Client: The target is the ElaA protein from Reichenbachiella: MEIQIKKFHQLSPDQLYQILKLRVDVFVVEQNCPYPELDNSDQSAEHFFVEKDGVPKAYLRLNVSNENKAKISRVVTASDFRGKSASRKLIEKALEISKNQEEIKSVVLQAQDYLTDFYASFGFEKTSDVYLEDGIPHVDMGKQMNRE

The starting design is a 94-residue minibinder: QRALAGRRRSPEEQEAALEEILPALLAAEEEIPEEPRERVRRVFREYFGGDLPAFLAQLRMAFRRNPELSLEERRVIMQAAAVVPPDDPDYHVR

Folding the sequences together gives this model.
Amino acid sequence: MEIQIKKFHQLSPDQLYQILKLRVDVFVVEQNCPYPELDNSDQSAEHFFVEKDGVPKAYLRLNVSNENKAKISRVVTASDFRGKSASRKLIEKALEISKNQEEIKSVVLQAQDYLTDFYASFGFEKTSDVYLEDGIPHVDMGKQMNRE
Amino acid sequence: QRALAGRRRSPEEQEAALEEILPALLAAEEEIPEEPRERVRRVFREYFGGDLPAFLAQLRMAFRRNPELSLEERRVIMQAAAVVPPDDPDYHVR
């Protein structure tokens, strides 16, 4: 499974369109969550994705802050591409890339509370109390980047 | 997987099955006993065809129908759903 990694300006217009379509189709339409999907964080992100027949089928984005943190968000797999561990492989790649960047001291994400064991399997730990977002329990999680 | 999805019941049947098990889940205080956990697994398999996205969508609708549920009550309900381990590690939210 080959993973592509591109900065915003390295995406072709079609790649950008298909990535955004994938995110909207799953988060807004399938999950019935009318939340502003475009949040102006895409321009500064690295975009990680897997294609099948030229169409993005699994995706995440990684944003690096000036606080020595990288944030994973928008972890998504198309319904017809699930069951292939694509999100696991994308998360592993994002952690590998983050480990190779000296300025990144930790990787963080916001998880639905029921997914904490999944993210813990990569070494993420809870960093907040549970809270509601859109009526659903969530928790912040982080992983410290250990060099050597 | 397609065969499991082909056994999915109607949304009304799914809702009724979830509402039937909620009181047993909410009665758990520290750890959910194995019997309620097994009922969740049965409902997931038999009413949702093993479709985790459909299961979570119905939990969201149940929370909307029951807005008085507290953060802790919702957390307990979602922890019971976690006994259906994400057999699809590719399903996530933002």
């Amino acid at each position: 499974m080959e993973i592509q990694i591109k900065k915003f300006h390295q995406l072709s217009p079609d790649q950008l369109y298909q990535i955004l379509k994938l995110r909207v189709d799953v988060f807004v339409v399938e999950q019935n969550c009318p939340y502003p999907e475009l949040d102006n964080s895409d321009q500064s992100a690295e975009h990680f994705f897997v294609e099948k027949d030229g169409v993005p089928k699994a995706y995440l984005r990684l944003n690096v802050s000036n606080e020595n943190k990288a944030k994973i968000s928008r972890v998504v797999t198309a319904s017809d591409f699930r069951g292939k561990s694509a999100s696991r492989k994308l998360i592993e790649k994002a952690l590998e890339i983050s480990k190779n960047q000296e300025e990144i001291k930790s990787v963080v994400l916001q998880a639905q509370d029921y997914l904490t064991d999944f993210y813990a399997s990569f070494g993420f730990e809870k960093t907040s109390d549970v809270y509601l977002e859109d009526g659903i329990p969530h928790v912040d999680m982080g992983k410290q980047m250990n060099r050597e | 997987q397609r065969a499991l999805a082909g056994r999915r019941r109607s949304p009304e049947e799914q809702e009724a099955a979830l509402e039937e098990i909620l009181p047993a889940l909410l009665a758990a205080e520290e750890e959910i006993p194995e019997e309620p956990r097994e009922r969740v697994r049965r409902v997931f398999r038999e009413y949702f065809g093993g479709d985790l996205p459909a299961f979570l969508a119905q939990l969201r609708m149940a929370f909307r129908r029951n807005p008085e549920l507290s953060l802790e009550e919702r957390r307990v309900i979602m922890q019971a759903a976690a006994v259906v381990p994400p057999d699809d590690p590719d399903y996530h939210v933002r």

Where does it sit?

Consultant: Binder helices 4 and 5 lie against the target's Tyr114 and its Val130 to Pro137 stretch. The binder's tail reaches the target's loop and helix start at Gly83 to Ser87. Structures and outcomes here are all computed, not measured, so any effect on binding may be mistaken.

Client: Take isoleucine in place of Val40 and Val93, and leucine in place of Phe63 and Pro85. Phe63 touches target Ile136, Val93 touches target Gln112, and the others have no steady contact.

Consultant: This candidate ranks higher and becomes the working design. In the tail, Ile93 meets the target's Ile72, Val75, Leu109 and Tyr119, and forms backbone hydrogen bonds with target Arg74 and Val75. Extra hydrophobic packing may help, but the four mutations share the credit.

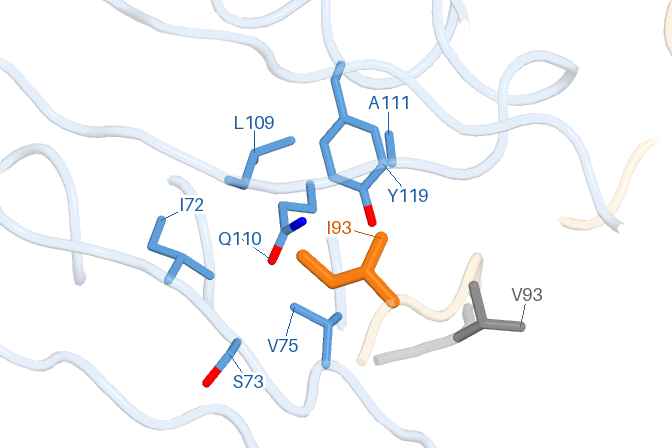
Isoleucine in place of Val93 near target Ile72, Val75, Leu109 and Tyr119, with the old side chain gray, the new orange and target residues blue. Throughout, dashed lines are the polar contacts of just the one model drawn; some don't hold up in repeat predictions, and the text doesn't count them.

Client: Glycine in place of loop residue Pro33, and glutamate in place of Arg39 in helix 3? Neither holds a target contact.

Consultant: A stronger binder is expected, and both carry forward. They remain off the interface, and although binder Asp88 now touches target Ser85, the cause is unclear.

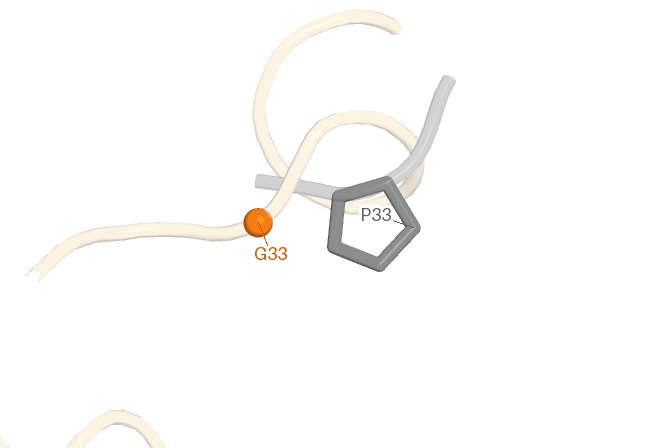
Glycine in place of Pro33, with no target residue near enough to draw.

Client: Leucine in place of Ala57, serine in place of Arg74, glutamate in place of Ala81 and threonine in place of Leu85? Ala57 grazes target Gln31 and Asn32; Ala81 and Leu85 touch target Tyr114. Arg74, in helix 5, rests on target Leu132 and Pro137 and hydrogen-bonds to the Gly135 backbone.

Consultant: It ranks far lower, and no reliable pose emerges. Serine probably lacks arginine's reach, but any of the four could contribute.

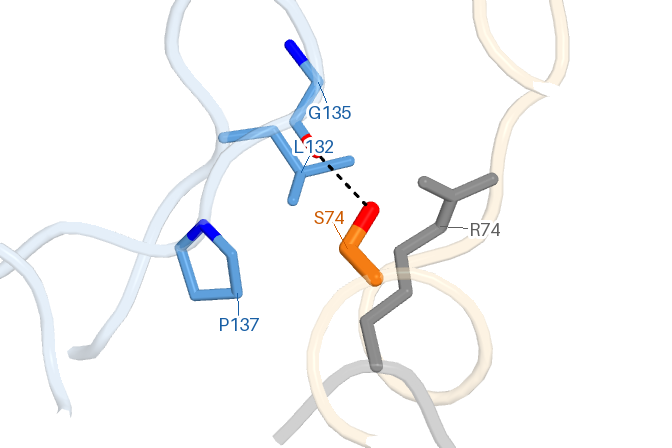
Serine in place of Arg74, with target Leu132, Gly135 and Pro137.

Client: Just lysine in place of Arg74, at that same site?

Consultant: Predicted binding is much weaker. Lysine keeps target Pro137 but loses Leu132 and the Gly135 bond. Since the charge is unchanged, arginine's flat, hydrogen-bonding guanidinium group probably matters.

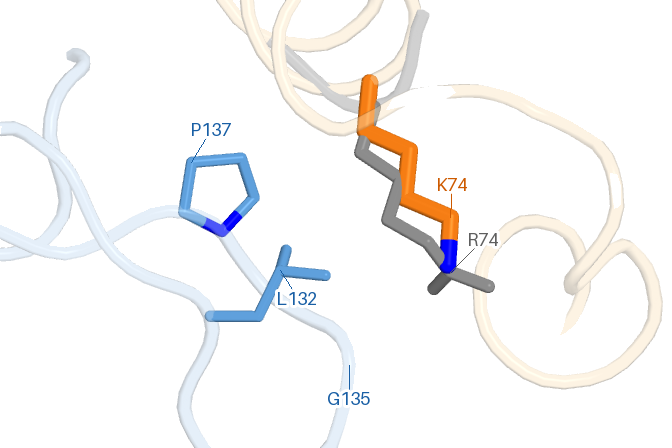
Lysine in place of Arg74, with target Leu132, Gly135 and Pro137.

Client: Phenylalanine in place of Leu71, which nestles against target Val130, Leu132 and Pro137 from helix 5?

Consultant: That ranks lower. The ring trades target Pro137 for Tyr131, and may fit this patch less well than a branched side chain.

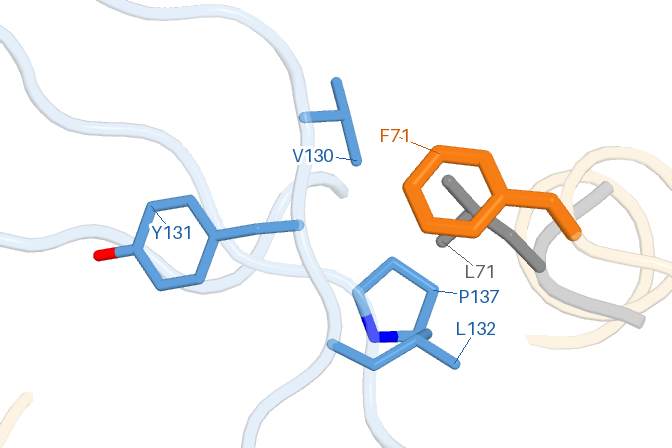
Phenylalanine in place of Leu71, with target Val130, Tyr131, Leu132 and Pro137.

Client: Phenylalanine in place of Leu71 again, with tyrosine in place of Arg74, serine in place of Asp90 and tryptophan in place of Tyr91? In the tail, Asp90 touches target Thr77 and Arg82 and bonds to the Gly83 backbone; Tyr91 brushes target Val75 and nearby residues.

Consultant: The candidate ranks far lower, with no dependable pose. Two of these positions already suffer when changed alone, so the tail's share is unknown.

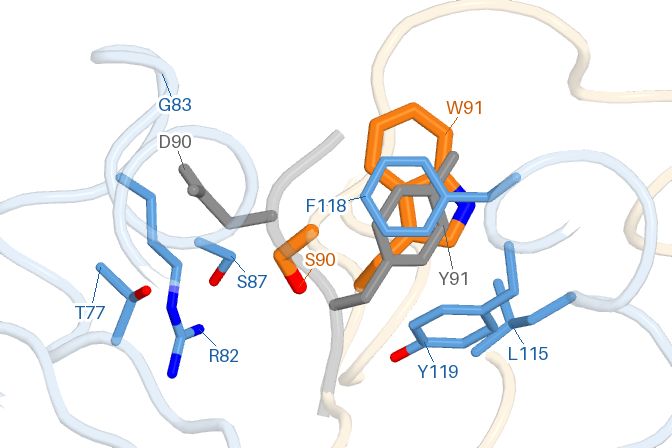
Serine in place of Asp90 and tryptophan in place of Tyr91, overlaid on the earlier pose near target Thr77, Arg82 and Tyr119.

Client: Phenylalanine in place of the lightly touching Tyr91, and alanine in place of Ile93, which lies against target Val75, Leu109 and Tyr119?

Consultant: Expect a weaker binder. Both make only glancing contacts, and position 93 loses its backbone bonds. Alanine may be too small to seat the tail, though its effect isn't isolated.

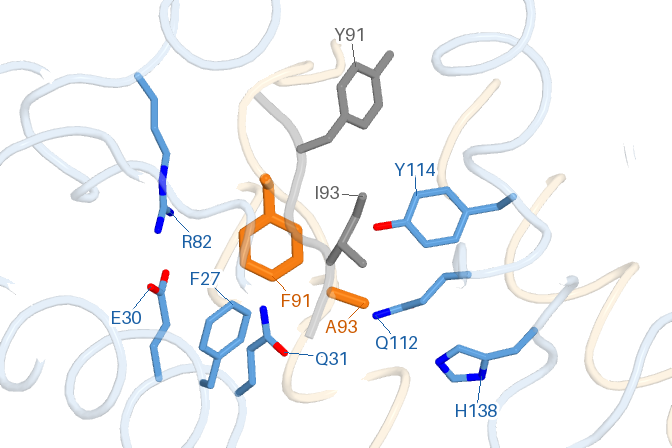
Alanine in place of Ile93 and phenylalanine in place of Tyr91, near target Phe27, Arg82 and Tyr114.

Client: Isoleucine in place of Leu56, which leans on target Tyr114 from helix 4?

Consultant: It ranks higher and becomes the working design. Ile56 keeps that contact, while binder Asp88 gains target Arg88 and binder Asp90 bonds to target Ser87. The different branching may subtly reseat the binder.

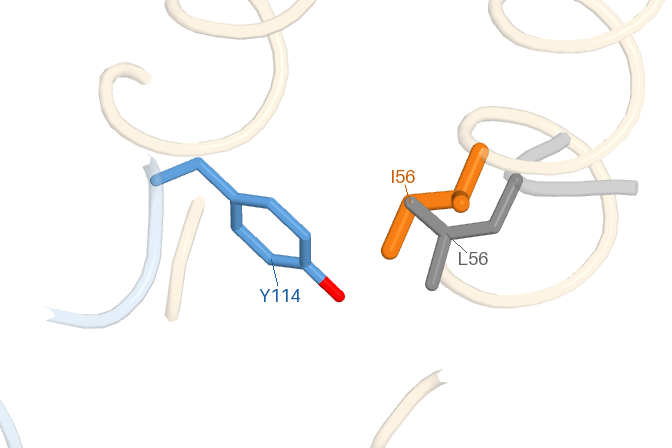
Isoleucine in place of Leu56, beside target Tyr114.

Client: Alanine in place of Leu4, off the interface, and lysine in place of Arg74, the partner of target Gly135?

Consultant: A much weaker binder is predicted. Lysine holds only target Leu132 this time, and the missing Gly135 bond is again a likely cause.

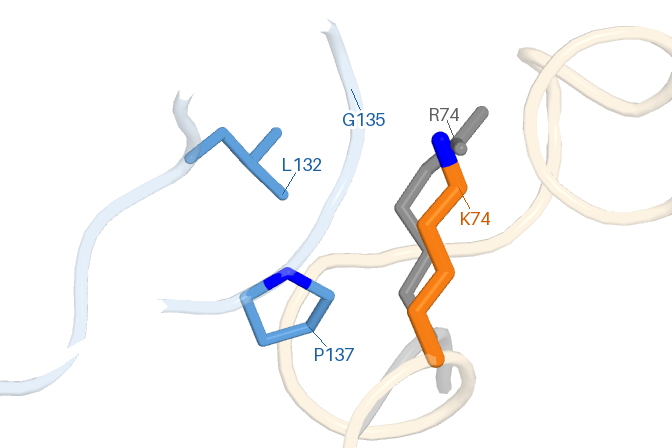
Lysine in place of Arg74, near target Leu132, Gly135 and Pro137.

Client: Lysine in place of Gln79, tryptophan in place of Ala82, serine in place of Tyr91 and isoleucine in place of Arg94? On the target, Gln79 bonds to Asp113, Ala82 skims Tyr114, and Tyr91 now touches Gln31 and Arg82. Arg94 lies against target Phe27 and Tyr35 and salt-bridges Glu37.

Consultant: This ranks far lower. Trp82 reaches target Tyr114, but the Asp113 bond and Arg94's aromatic and charged contacts vanish, which plausibly outweighs the gain.

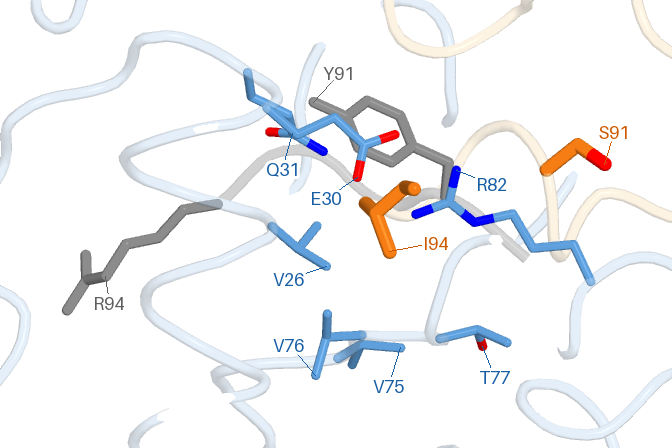
Isoleucine in place of Arg94 and serine in place of Tyr91, near target Gln31 and Arg82, with the old binder overlaid on the new pose.

Client: Glutamate in place of Arg64, phenylalanine in place of Leu71, threonine in place of Asp90 and isoleucine in place of His92? Arg64 grazes target Asp134, and Leu71 covers target Val130 to Leu132. Asp90 now bonds along the target backbone from Gly83 to Ser87; His92 touches target Val75, Leu115 and Phe118 and bonds to Tyr119.

Consultant: Expected binding is far weaker. Phe71 keeps its neighbors, but Thr90 loses the backbone bonds and Ile92 hardly meets the target. Losing that polar anchoring is a likely contributor.

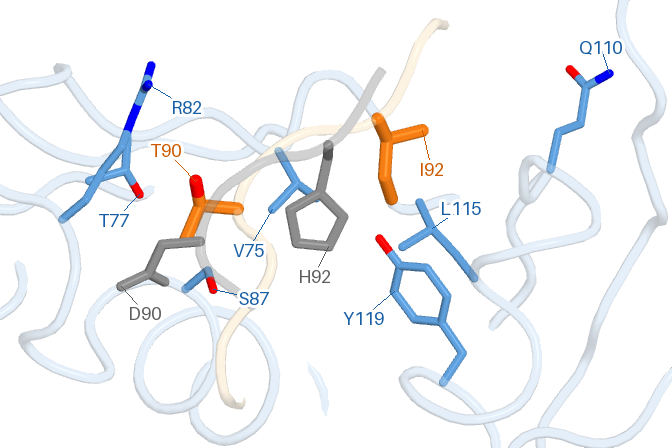
Threonine in place of Asp90 and isoleucine in place of His92, near target Thr77, Ser87 and Tyr119.

Client: Glutamate in place of Leu63, which skims target Ile136, and leucine in place of Arg75, which salt-bridges target Asp113 from helix 5?

Consultant: The pair ranks far lower. Leu75 still touches target Asp113 but cannot pair with its charge, and binder Arg74 loses its Gly135 bond. Both losses may count, as may Glu63.

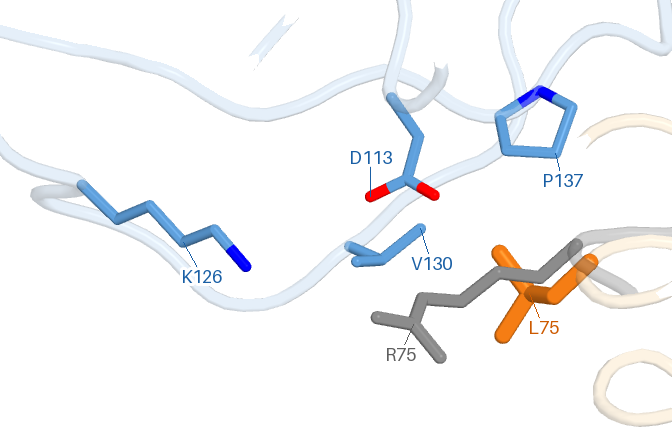
Leucine in place of Arg75, with target Asp113, Val130 and Pro137.

Client: Tyrosine in place of Arg74 and Leu85, methionine in place of Ala82, and asparagine in place of Arg94? The arginines bond to target Gly135 and Glu37; the others border target Tyr114.

Consultant: It ranks far lower and has no trustworthy pose. Removing both arginines is a plausible cause, though four mutations blur the blame.

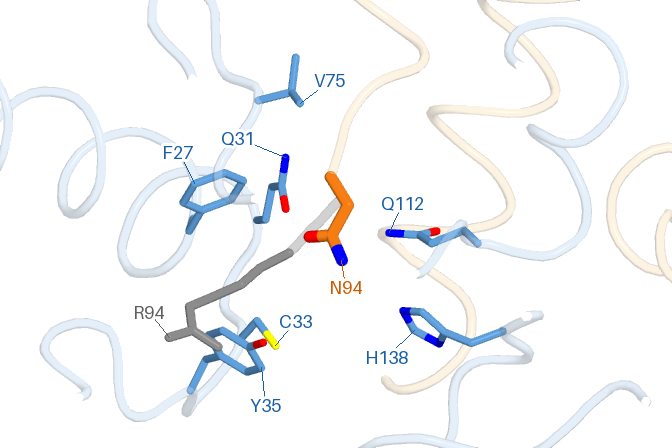
Asparagine in place of Arg94, near target Phe27, Gln31 and Tyr35.

Client: With Ile56 present, what about lysine in place of Arg74 alone, beside target Leu132, Gly135 and Pro137?

Consultant: Again, much weaker binding is expected. Only the target Pro137 contact survives there, reinforcing that positive charge seems insufficient.

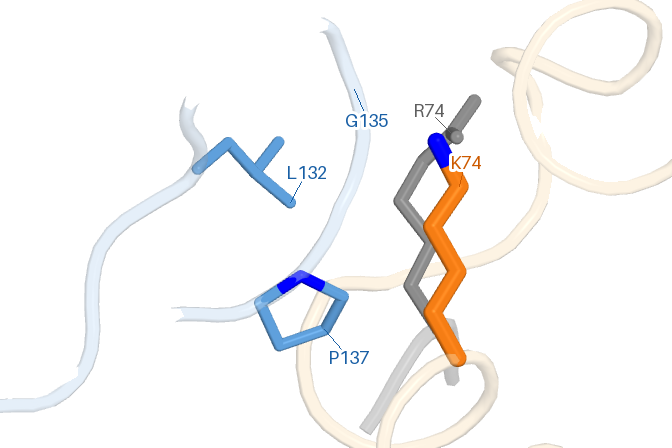
Lysine in place of Arg74, beside target Leu132, Gly135 and Pro137.

Client: Valine in place of Tyr47, in helix 3, with no steady target contact?

Consultant: That ranks far lower. Val47 is also off the interface, yet contacts shift elsewhere, and binder Gln79 loses target Asp113. The tyrosine may support the binder's fold; direct contacts offer no explanation.

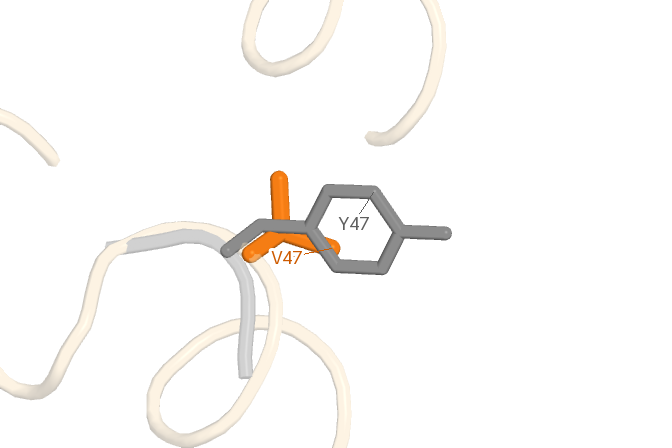
Valine in place of Tyr47, with the old binder overlaid on the new pose and no target residue near enough to draw.

Client: Alanine in place of Glu39, arginine in place of Gln79, glutamate in place of Asp90 and aspartate in place of His92? Glu39 has no target partner; the others bond to target Asp113, the Gly83 to Ser87 backbone and Tyr119, respectively.

Consultant: The prediction is a weaker binder. Arg79 only grazes target Asp113, Asp92 shifts toward target Gln112, and Glu90 keeps backbone bonds to target Ser85 and Ala86. A longer acid may only partly substitute for aspartate.

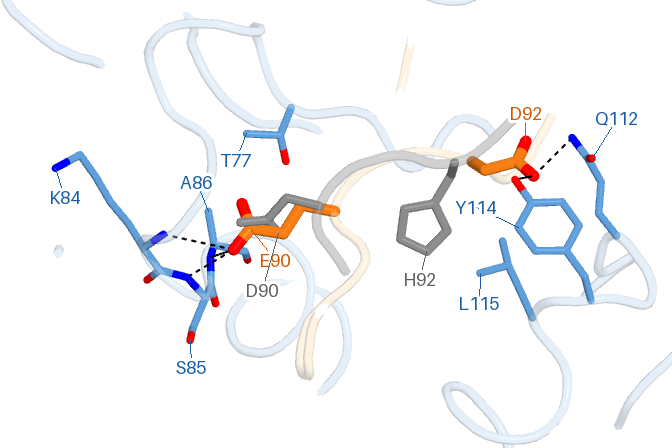
Glutamate in place of Asp90 and aspartate in place of His92, near target Ser85, Ala86 and Gln112.

Client: Glutamine in place of both Asp90, on that target backbone, and Tyr91, against target Gln31 and Arg82?

Consultant: This candidate ranks far lower. Gln90 merely touches target Ser85, and Gln91 moves to target Leu115. Backbone NH groups at a helix start often favor a negative charge, which glutamine lacks.

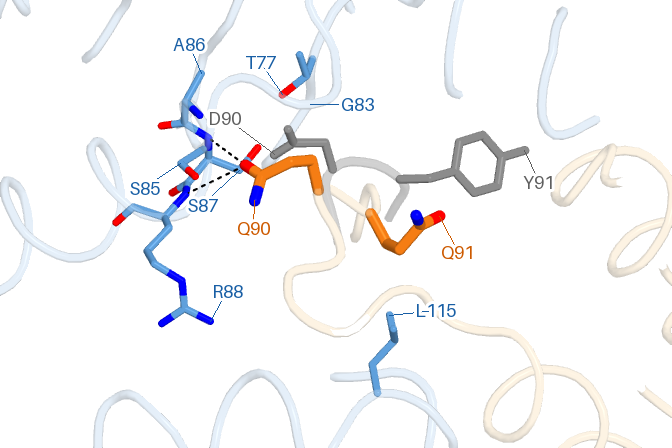
Glutamine in place of Asp90 and Tyr91, near target Gly83, Ser85 and Leu115.

Client: Glutamate in place of Arg75, the partner of target Asp113, and asparagine in place of the backbone-bonded Asp90?

Consultant: Binding is expected to be much weaker. Glu75 puts like charge beside target Asp113, and Asn90 loses its hydrogen bonds despite resembling aspartate in shape. Either could explain it.

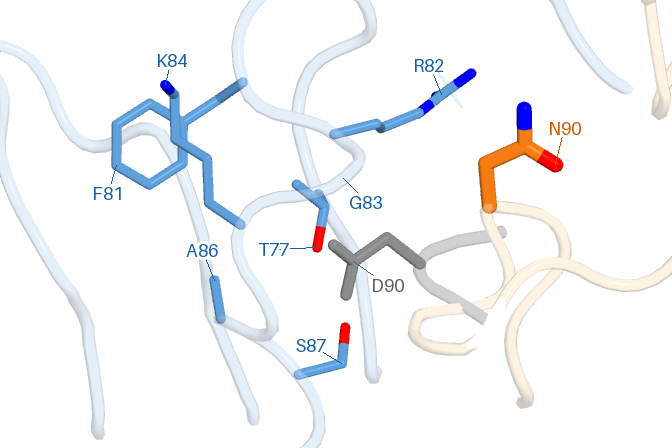
Asparagine in place of Asp90, near target Arg82, Gly83 and Ser87.

Client: Which design is best overall?

Consultant: The working design with Gly33, Glu39, Ile40, Ile56, Leu63, Leu85 and Ile93. It ranks far higher than the start, with a confidently predicted interface: QRALAGRRRSPEEQEAALEEILPALLAAEEEIGEEPREEIRRVFREYFGGDLPAFIAQLRMALRRNPELSLEERRVIMQAAAVVLPDDPDYHIR

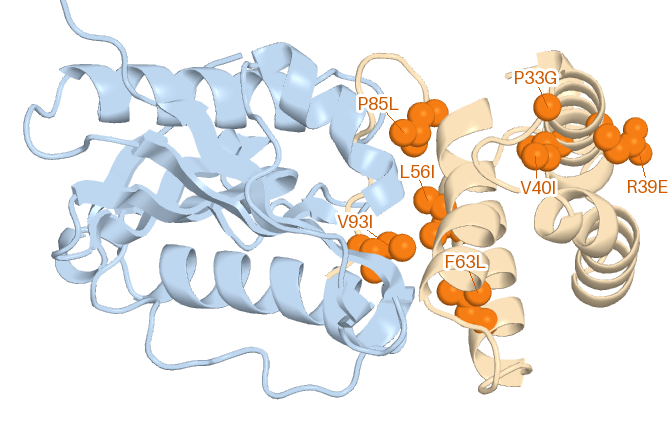
The final complex, target pale blue and binder pale orange, with changed side chains as orange spheres.

Client: What does this target want?

Consultant: The predictions most clearly favor binder Arg74, bonded to the target's Gly135 backbone. They also favor leucine at binder position 71 against target Val130 to Leu132, and hydrophobic Ile56 and Leu85 around target Tyr114.

Evidence from combined mutations supports binder Arg75 opposite target Asp113, and Asp90 along the target's Gly83 to Ser87 backbone. It also supports binder His92 by target Tyr119, Ile93 rather than alanine, and Arg94 by target Phe27, Tyr35 and Glu37.

In the binder, avoid lysine at 74, phenylalanine at 71, leucine or an acid at 75, neutral residues at 90, and shrinking Tyr47, even though it has no steady target contact.